Fitting a minibinder to an AbiEi antitoxin domain

How do you grip a surface where greasy side chains sit among charged ones, and much of the backbone runs in loops? A binder has to cover the nonpolar parts while leaving polar groups either a partner or access to water. That is the problem posed by our target, an AbiEi antitoxin C-terminal domain-containing protein from Micrococcaceae.

Here is the target sequence: MTTSHNDAPFSITNEYHLYVPNNPYNASELSAMAYHGMLRPQFGPFYVDIDLPDTASQRAKSVRMIGERLISGSWTATLLTAAWIHLGGQAPEFFEAATACTTRQRKRSRIMSSAIRQSDYLERSDISDEDLQIIGGVVVTAPELTIMDLLRIGGTQRHQDRAYELLDRVNIDSLRQRFDAHSALPDIGTAQQLFESLVRQYQSIHRMVV

And here is our starting minibinder, 71 residues long: SLEDQNRFLDEVNDADDDEVEPLVRAFAERNGIDPDEFMAAVEEMPGPLGVLYALLVHFPGYWDFKPPGLQ

Co-folded model of the target and the binder:
């Protein structure tokens, strides 16, 4: 008499449409499949079928699998990770999230990079429910907040490039007003200068399209 | 074991930067893995993903288990 198990084996490929090395193809086989146009890279070690639609929800699934293993508490995808979920393109090299850990406990490390505490979002009077979105089971900063964080906290040209690309996703006048209203945030003045520079570039280009 | 692997990941996640490499090397040694080979796998991917990648390379069934918070 066999005992019935009500736990079916989890399959990241069947459940999440993600291929990962050694399940069953090794890293070289997956890389070769991507080279031949069968797969495309996702976040970290993950690939998807080339024919799978490239949606924010699907991108978030690869981020979710990583975050749920790296972080035992609640977390919010931020900075370049949030930008990649929204925009796609080349996945970032680092996993960036706001976590329950204090800033004192967590510095940029080989394992995880977190510059933002989740409590900083939940307790700030300038953060509303609309500033956090759920995409593919991941809590992600909305485009406006993502731009502000990229420019205030990010610190690289890549952060600025992604913030520029996110301008398509926001009301620029509304975001300008938000920068004006939050003059007490650390580094907000420098971030606003960067924002205005990006807006000038954006409007120069998109005025010609209209 | 899976429990030891997940505890290892938690320890590395909580460690200061100067404590990470000793923790990773100690994990490799107690599992009979050449510490230099394990560290090389950790370094294949940038930042926080390297340890997960090394676990995948040296423990092929690791991703077959559902993460605790996944639902």
């Amino acid at each position: 008499m066999t005992t019935s198990h009500n736990d079916a084996p989890f399959s990241i490929t069947n459940e999440y449409h993600l291929y990962v090395p050694n399940n069953p193809y090794n890293a070289s086989e997956l890389s070769a499949m991507a080279y031949h146009g069968m797969l495309r890279p996702q976040f970290g070690p993950f690939y998807v079928d080339i024919d799978l639609p490239d949606t924010a929800s699907q991108r978030a699934k690869s981020v979710r699998m990583i975050g749920e293993r790296l972080i035992s508490g609640s977390w919010t995808a931020t900075l370049l990770t949030a930008a990649w979920i929204h925009l796609g393109g080349q996945a970032p090299e680092f996993f960036e999230a706001a976590t329950a850990c204090t800033t004192r406990q967590r510095k940029r490390s080989r394992i995880m990079s977190s510059a933002i505490r989740q409590s900083d979002y939940l307790e700030r009077s300038d953060i509303s429910d609309e500033d956090l979105q759920i995409i593919g089971g991941v809590v992600v900063t909305a485009p406006e907040l993502t731009i502000m964080d990229l420019l205030r906290i990010g610190g690289t040209q890549r952060h600025q490039d992604r913030a520029y690309e996110l301008l398509d996703r926001v009301n620029i006048d509304s975001l300008r007003q938000r920068f004006d209203a939050h003059s007490a945030l650390p580094d907000i003045g420098t971030a606003q200068q960067l924002f205005e520079s990006l807006v000038r570039q954006y409007q120069s280009i998109h005025r010609m399209v209209v | 074991s899976l429990e030891d692997q997940n505890r290892f990941l938690d320890e590395v996640n909580d460690a200061d930067d100067d404590e990470v490499e000793p923790l990773v090397r100690a994990f490799a040694e107690r599992n009979g893995i050449d510490p230099d080979e394990f560290m090389a796998a950790v370094e294949e991917m940038p930042g926080p993903l390297g340890v997960l990648y090394a676990l995948l390379v040296h423990f092929p069934g690791y991703w077959d288990f559902k993460p605790p918070g996944l639902q």

Every structure and every effect on binding here comes from computation, not experiment. Each mutant is built from the best design so far, and its replacements carry forward only if it ranks higher.

1. We begin with L to K at position 9, L to K at position 49 and Y to D at position 62. The binder's L9, in helix 1, and Y62, in the tail, rest on target R69, while its L49, in helix 4, meets target F43 and I66. Compared with the start, this mutant is predicted to reduce affinity. No reliable bound arrangement emerges. Putting charges at nonpolar contacts is the likely trouble, though we can't blame any single replacement.

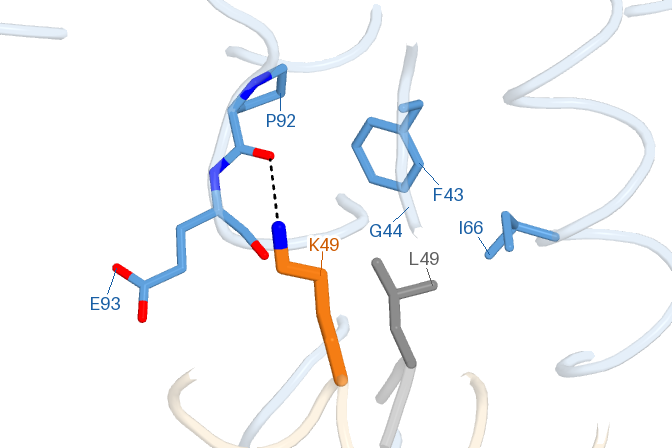
L to K at position 49, with the old side chain gray, the new one orange, and target residues including F43 and I66 blue. Each close-up shows one of several predicted models, with close polar atoms joined by dashes; the description keeps to bonds found in a majority of the models.

2. Next is N to A at position 13, where the asparagine in helix 1 grazes target L70, I111 and M112. The replacement produces no net change in modelled binding. Alanine just brushes target S109 and I111, so the amide probably contributes little. We keep asparagine.

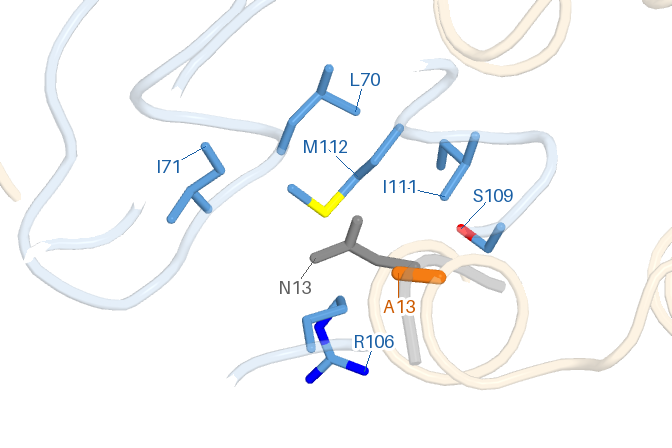
N to A at position 13, with target L70, S109, I111 and M112.

3. Now take G to A at position 47, a loop glycine in faint contact with target F94 and R110. This mutant is predicted to be the stronger binder, and we carry it forward. Alanine nestles against target I111, M112 and S113, and its backbone hydrogen-bonds to that serine. Binder E21 also gains a salt bridge to target R110. Plausibly, the methyl group adds packing while steadying a flexible loop.

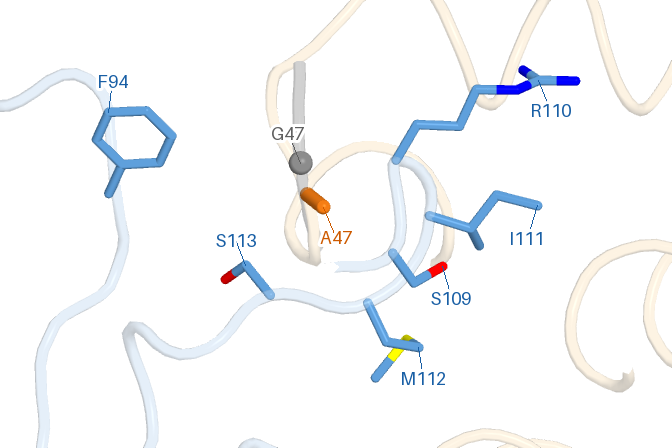
G to A at position 47, with target F94, R110, I111, M112 and S113.

4. This mutant combines A to I at position 15, P to A at position 48 and L to F at position 56. Binder A15 skims target R104, and binder P48 lies against target L70 and M112. The leucine covers target V20, P21 and P45, with a backbone hydrogen bond to target N22. The computed effect on binding is unfavorable. The binder shifts: isoleucine finds no lasting partner, alanine meets target I111, and phenylalanine reaches target P45, F46 and R69. The salt bridge to target R110 goes. The bulky ring may force the move, but the three effects can't be separated.

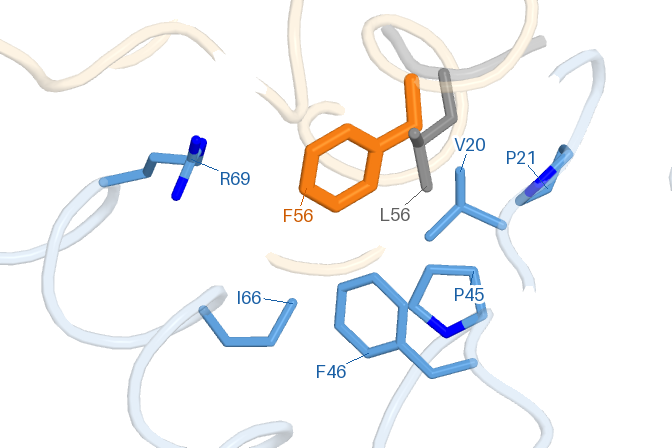
L to F at position 56, with target V20, P21, P45, F46 and R69.

5. What about L to G at position 56, on its own? This is the same helix 4 leucine, lying on target V20, P21 and P45. The replacement seems to help predicted binding, so it stays. Glycine scarcely reaches target P21 and N22, but the binder resettles: its W63 gains target P45, its P48 gains target I111, and its D17 takes over the salt bridge to target R110. Removing bulk may let the rest of the interface sit better.

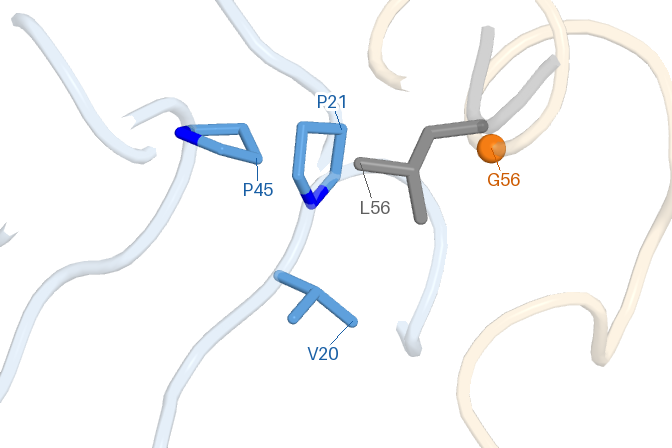
L to G at position 56, with target V20, P21 and P45.

6. Out in the tail we have G to D at position 69, where glycine has no consistent target contact. Here's the takeaway: predicted binding holds steady. Aspartate finds no partner either, and its charge presumably stays in water. The best design so far is unchanged.

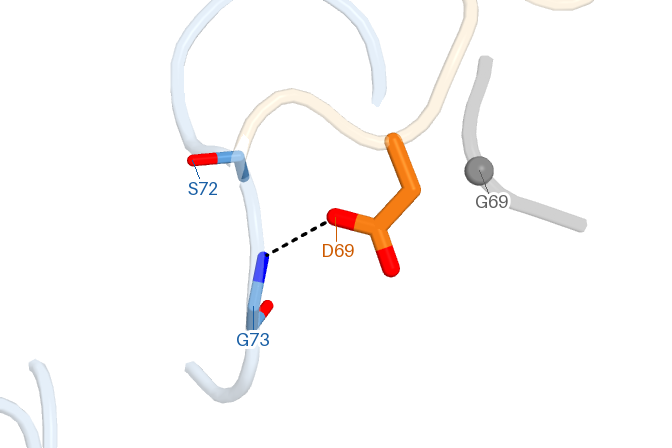
G to D at position 69, with target S72 and G73.

7. Nearby is F to L at position 65, where phenylalanine makes a backbone hydrogen bond to target R69. Compared with the best design so far, this is predicted to preserve affinity. Leucine only grazes that arginine, which suggests that another nonpolar side chain can stand in for the ring in this setting. We retain phenylalanine.

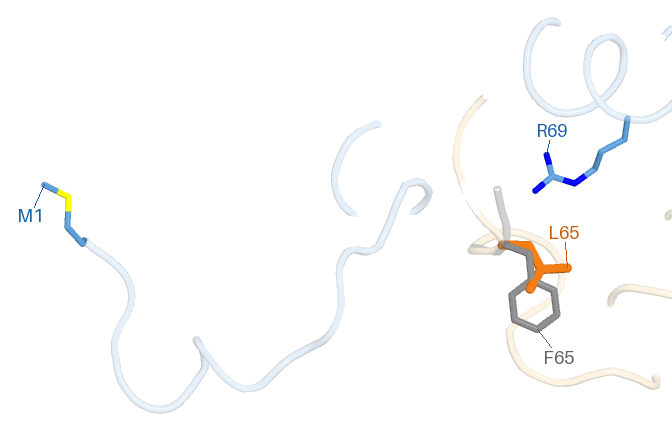
F to L at position 65, with target M1 and R69.

8. One step back along the chain is D to L at position 64. The aspartate hydrogen-bonds to target S11, T13 and N23, and to the backbone of target I12 and T13. This replacement produces a loss in modelled binding. Leucine merely brushes target F10 and N23, and the binder's neighboring W63 loses its hold on target M65 and I66. A hydrocarbon side chain cannot accept hydrogen bonds, so this stretch of tail probably loses an anchor.

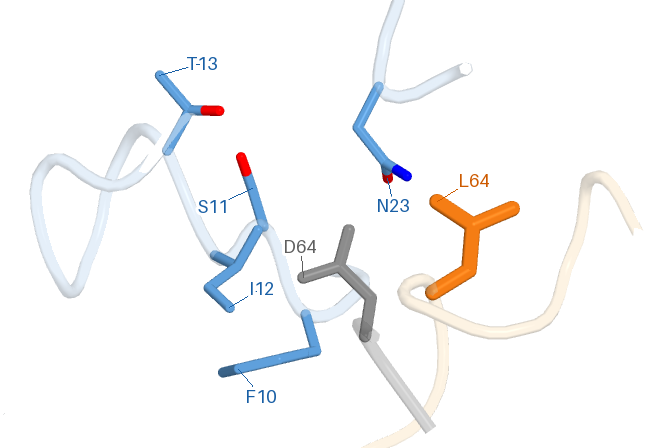
D to L at position 64, with target F10, S11, I12, T13 and N23.

9. Back in helix 4, consider V to I at position 57. Valine leans on target P21 and makes a backbone hydrogen bond to target N22. The mutant is the stronger binder by prediction, and becomes the best design so far. Isoleucine keeps both contacts. In the tail, binder W63 gains target I12 and binder F65 gains target M65 and E68, although some hydrogen bonding is lost. The extra carbon may act indirectly, by adjusting how the tail lies.

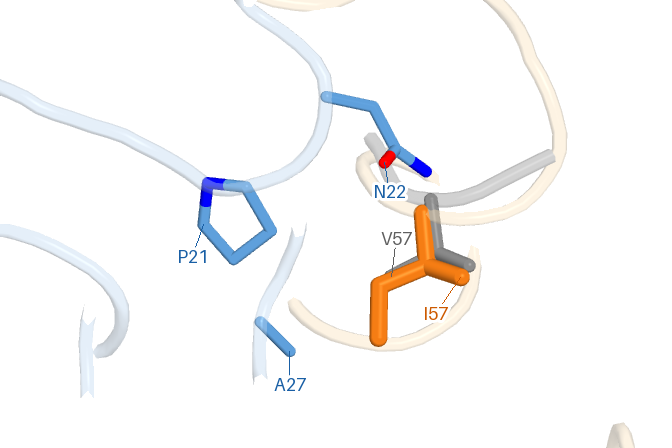
V to I at position 57, with target P21, N22 and A27.

10. Now we have A to G at position 47. In the current arrangement, alanine only lightly touches target F94 and I111. The predicted effect on binding is unfavorable, so alanine stays. Glycine still skims target I111, but the binder's N13 loses its packing on that residue, and its W63 loses target I12. With so little direct contact at stake, alanine's value in this particular sequence may lie in restraining the loop.

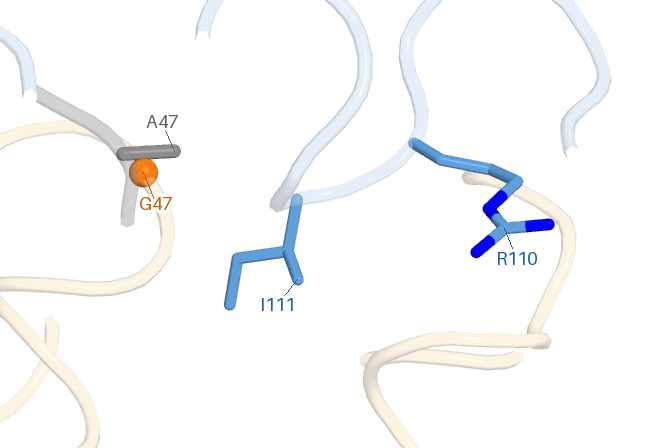
A to G at position 47, with target R110 and I111.

11. In helix 1 comes L to S at position 9, where leucine now just reaches target R69. In the model, this seems to hurt binding. Serine has no stable target contact, and the binder's P67 and P68 lose packing on target Y16 and E68, respectively. The local contact hardly explains the result; perhaps leucine supports the binder's own fold.

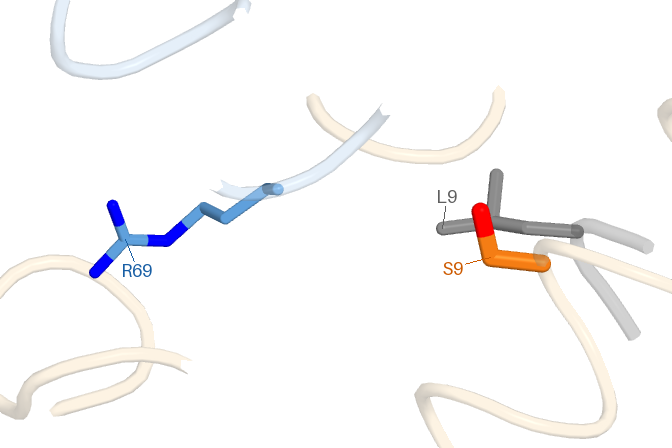
L to S at position 9, with target R69.

12. Then there is L to F at position 52, a helix 4 leucine seated against target I66, R69 and L70. The takeaway here is that predicted binding deteriorates sharply. Phenylalanine touches the same residues, but contacts rearrange elsewhere, with the binder's N13 and P48 both losing target I111. The likely reading is that a broad, rigid ring fits poorly against this target helix and displaces its surroundings.

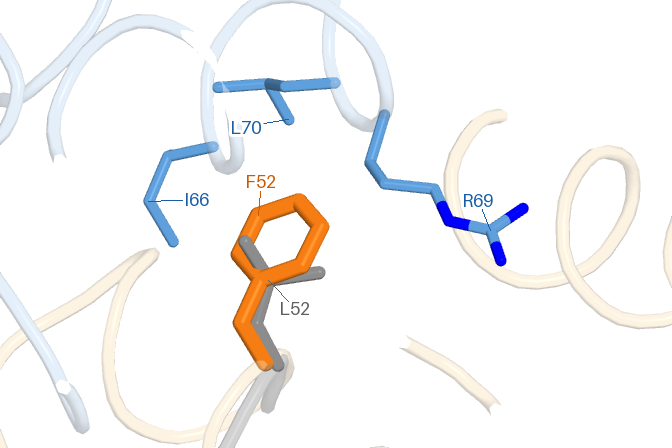
L to F at position 52, with target I66, R69 and L70.

13. This mutant joins N to E at position 13, A to G at position 47 and G to D at position 69. Beforehand, asparagine rests on target I111, alanine grazes target F94 and I111, and glycine grazes target R64. The combination is predicted to enhance affinity, and all three carry forward. Glutamate lightly touches target R110, I111 and M112, the new glycine has no steady partner, and aspartate brushes target R64. Attraction between the acids and those arginines could help, but the contacts don't settle it. Alone, in earlier backgrounds, the replacement at 47 ranks lower and the one at 69 is neutral; glutamate is never tested alone, so the credit belongs to the set.

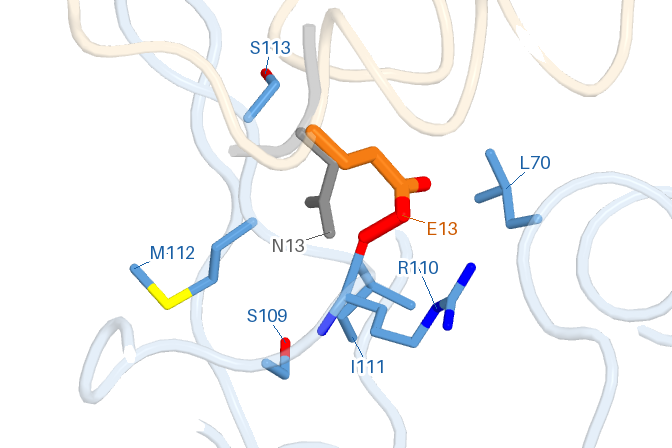
N to E at position 13, with target R110, I111 and M112.

14. Another set is D to G at position 14, K to Q at position 66 and P to Q at position 68. Aspartate skims target R106, lysine lies along target F10, and proline sits on target E68 with a backbone hydrogen bond to target R64. Together the replacements produce a loss in computed binding. Glycine grazes target R104, while the glutamines keep only faint contact with target F10 and E68. A looser tail or a less stable helix 1 could be responsible.

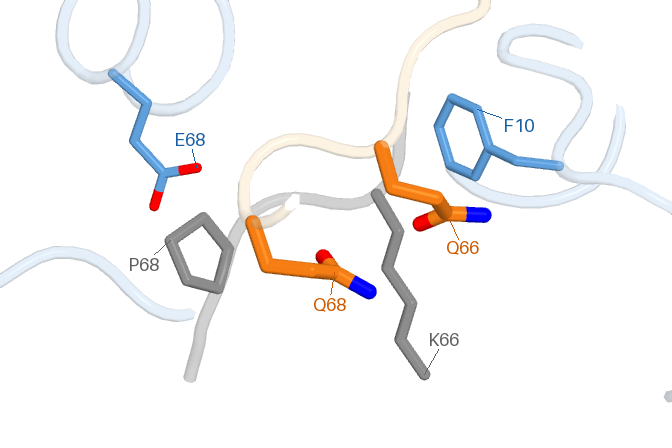
K to Q at position 66 and P to Q at position 68, with target F10 and E68.

15. We turn to M to F at position 45, a loop methionine lying over target G44 and P45. This mutant is expected to be the weaker binder. Phenylalanine keeps the same partners, and the binder even adds contacts elsewhere, so contacts don't account for the loss. Flexible methionine may simply follow this target loop more comfortably.

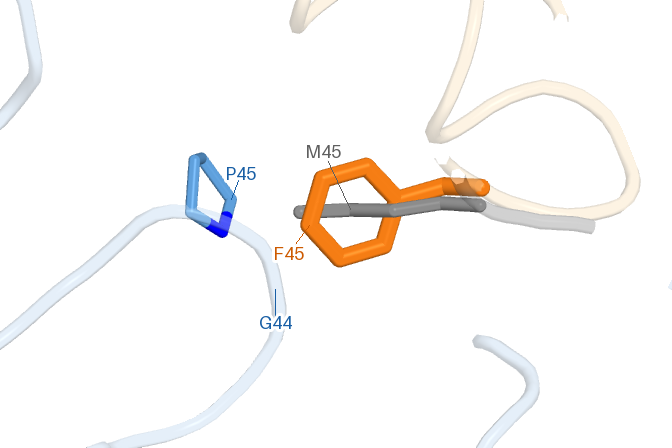
M to F at position 45, with target G44 and P45.

16. Now consider F to D at position 65, where the ring currently lies across target M65, E68 and R69. The computed effect on binding is unfavorable. Aspartate hardly reaches target R69, and farther along, binder P67 and L70 lose target R64 and G137, respectively. Since leucine is tolerated earlier, this position probably needs nonpolar bulk, and an acid may also be repelled by target E68.

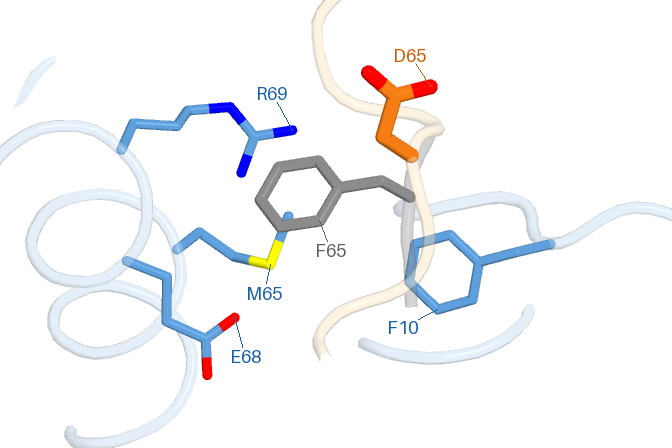
F to D at position 65, with target M65, E68 and R69.

The best design overall is mutant 13, predicted to bind far better than the start. It carries N to E at position 13, L to G at position 56, V to I at position 57 and G to D at position 69, with position 47 back at glycine.

Here is its sequence: SLEDQNRFLDEVEDADDDEVEPLVRAFAERNGIDPDEFMAAVEEMPGPLGVLYALGIHFPGYWDFKPPDLQ

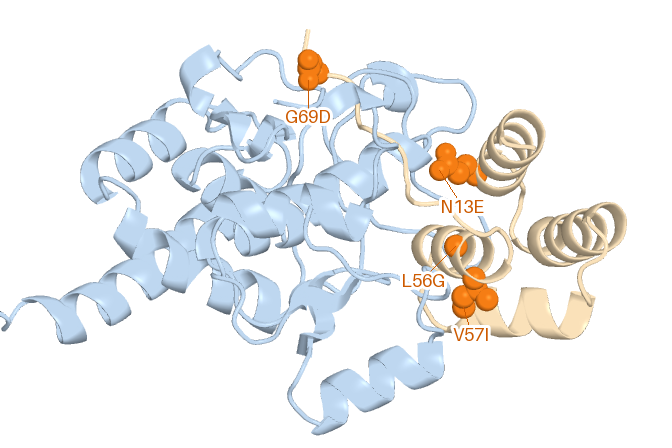
The whole final complex, with the target pale blue, the binder pale orange, and side chains that differ from the start as orange spheres.

So what does this target want? In binder helix 4, the predictions favor nonpolar side chains of the appropriate size: L49 against target F43, I66 and F94, L52 against target I66, R69 and L70, and a tiny G56 beside I57, which meets target P21. In the preceding binder loop, they favor flexible M45, while the choice at 47 depends on the surrounding sequence.

The binder's tail carries much of the remaining modelled interface. Its W63 spans a largely nonpolar patch including target I12, F46 and M65; its D64 hydrogen-bonds to target loops; and its Y62, F65, P67 and P68 lie along the target helix bearing R69. Acids at binder positions 13 and 69 are accommodated at the edges, near target arginines.

The predictions argue against phenylalanine at binder position 45 and especially 52, polar residues at 9, an acid at 65, and a greasy side chain at 64. They favor a close chemical fit over sheer bulk.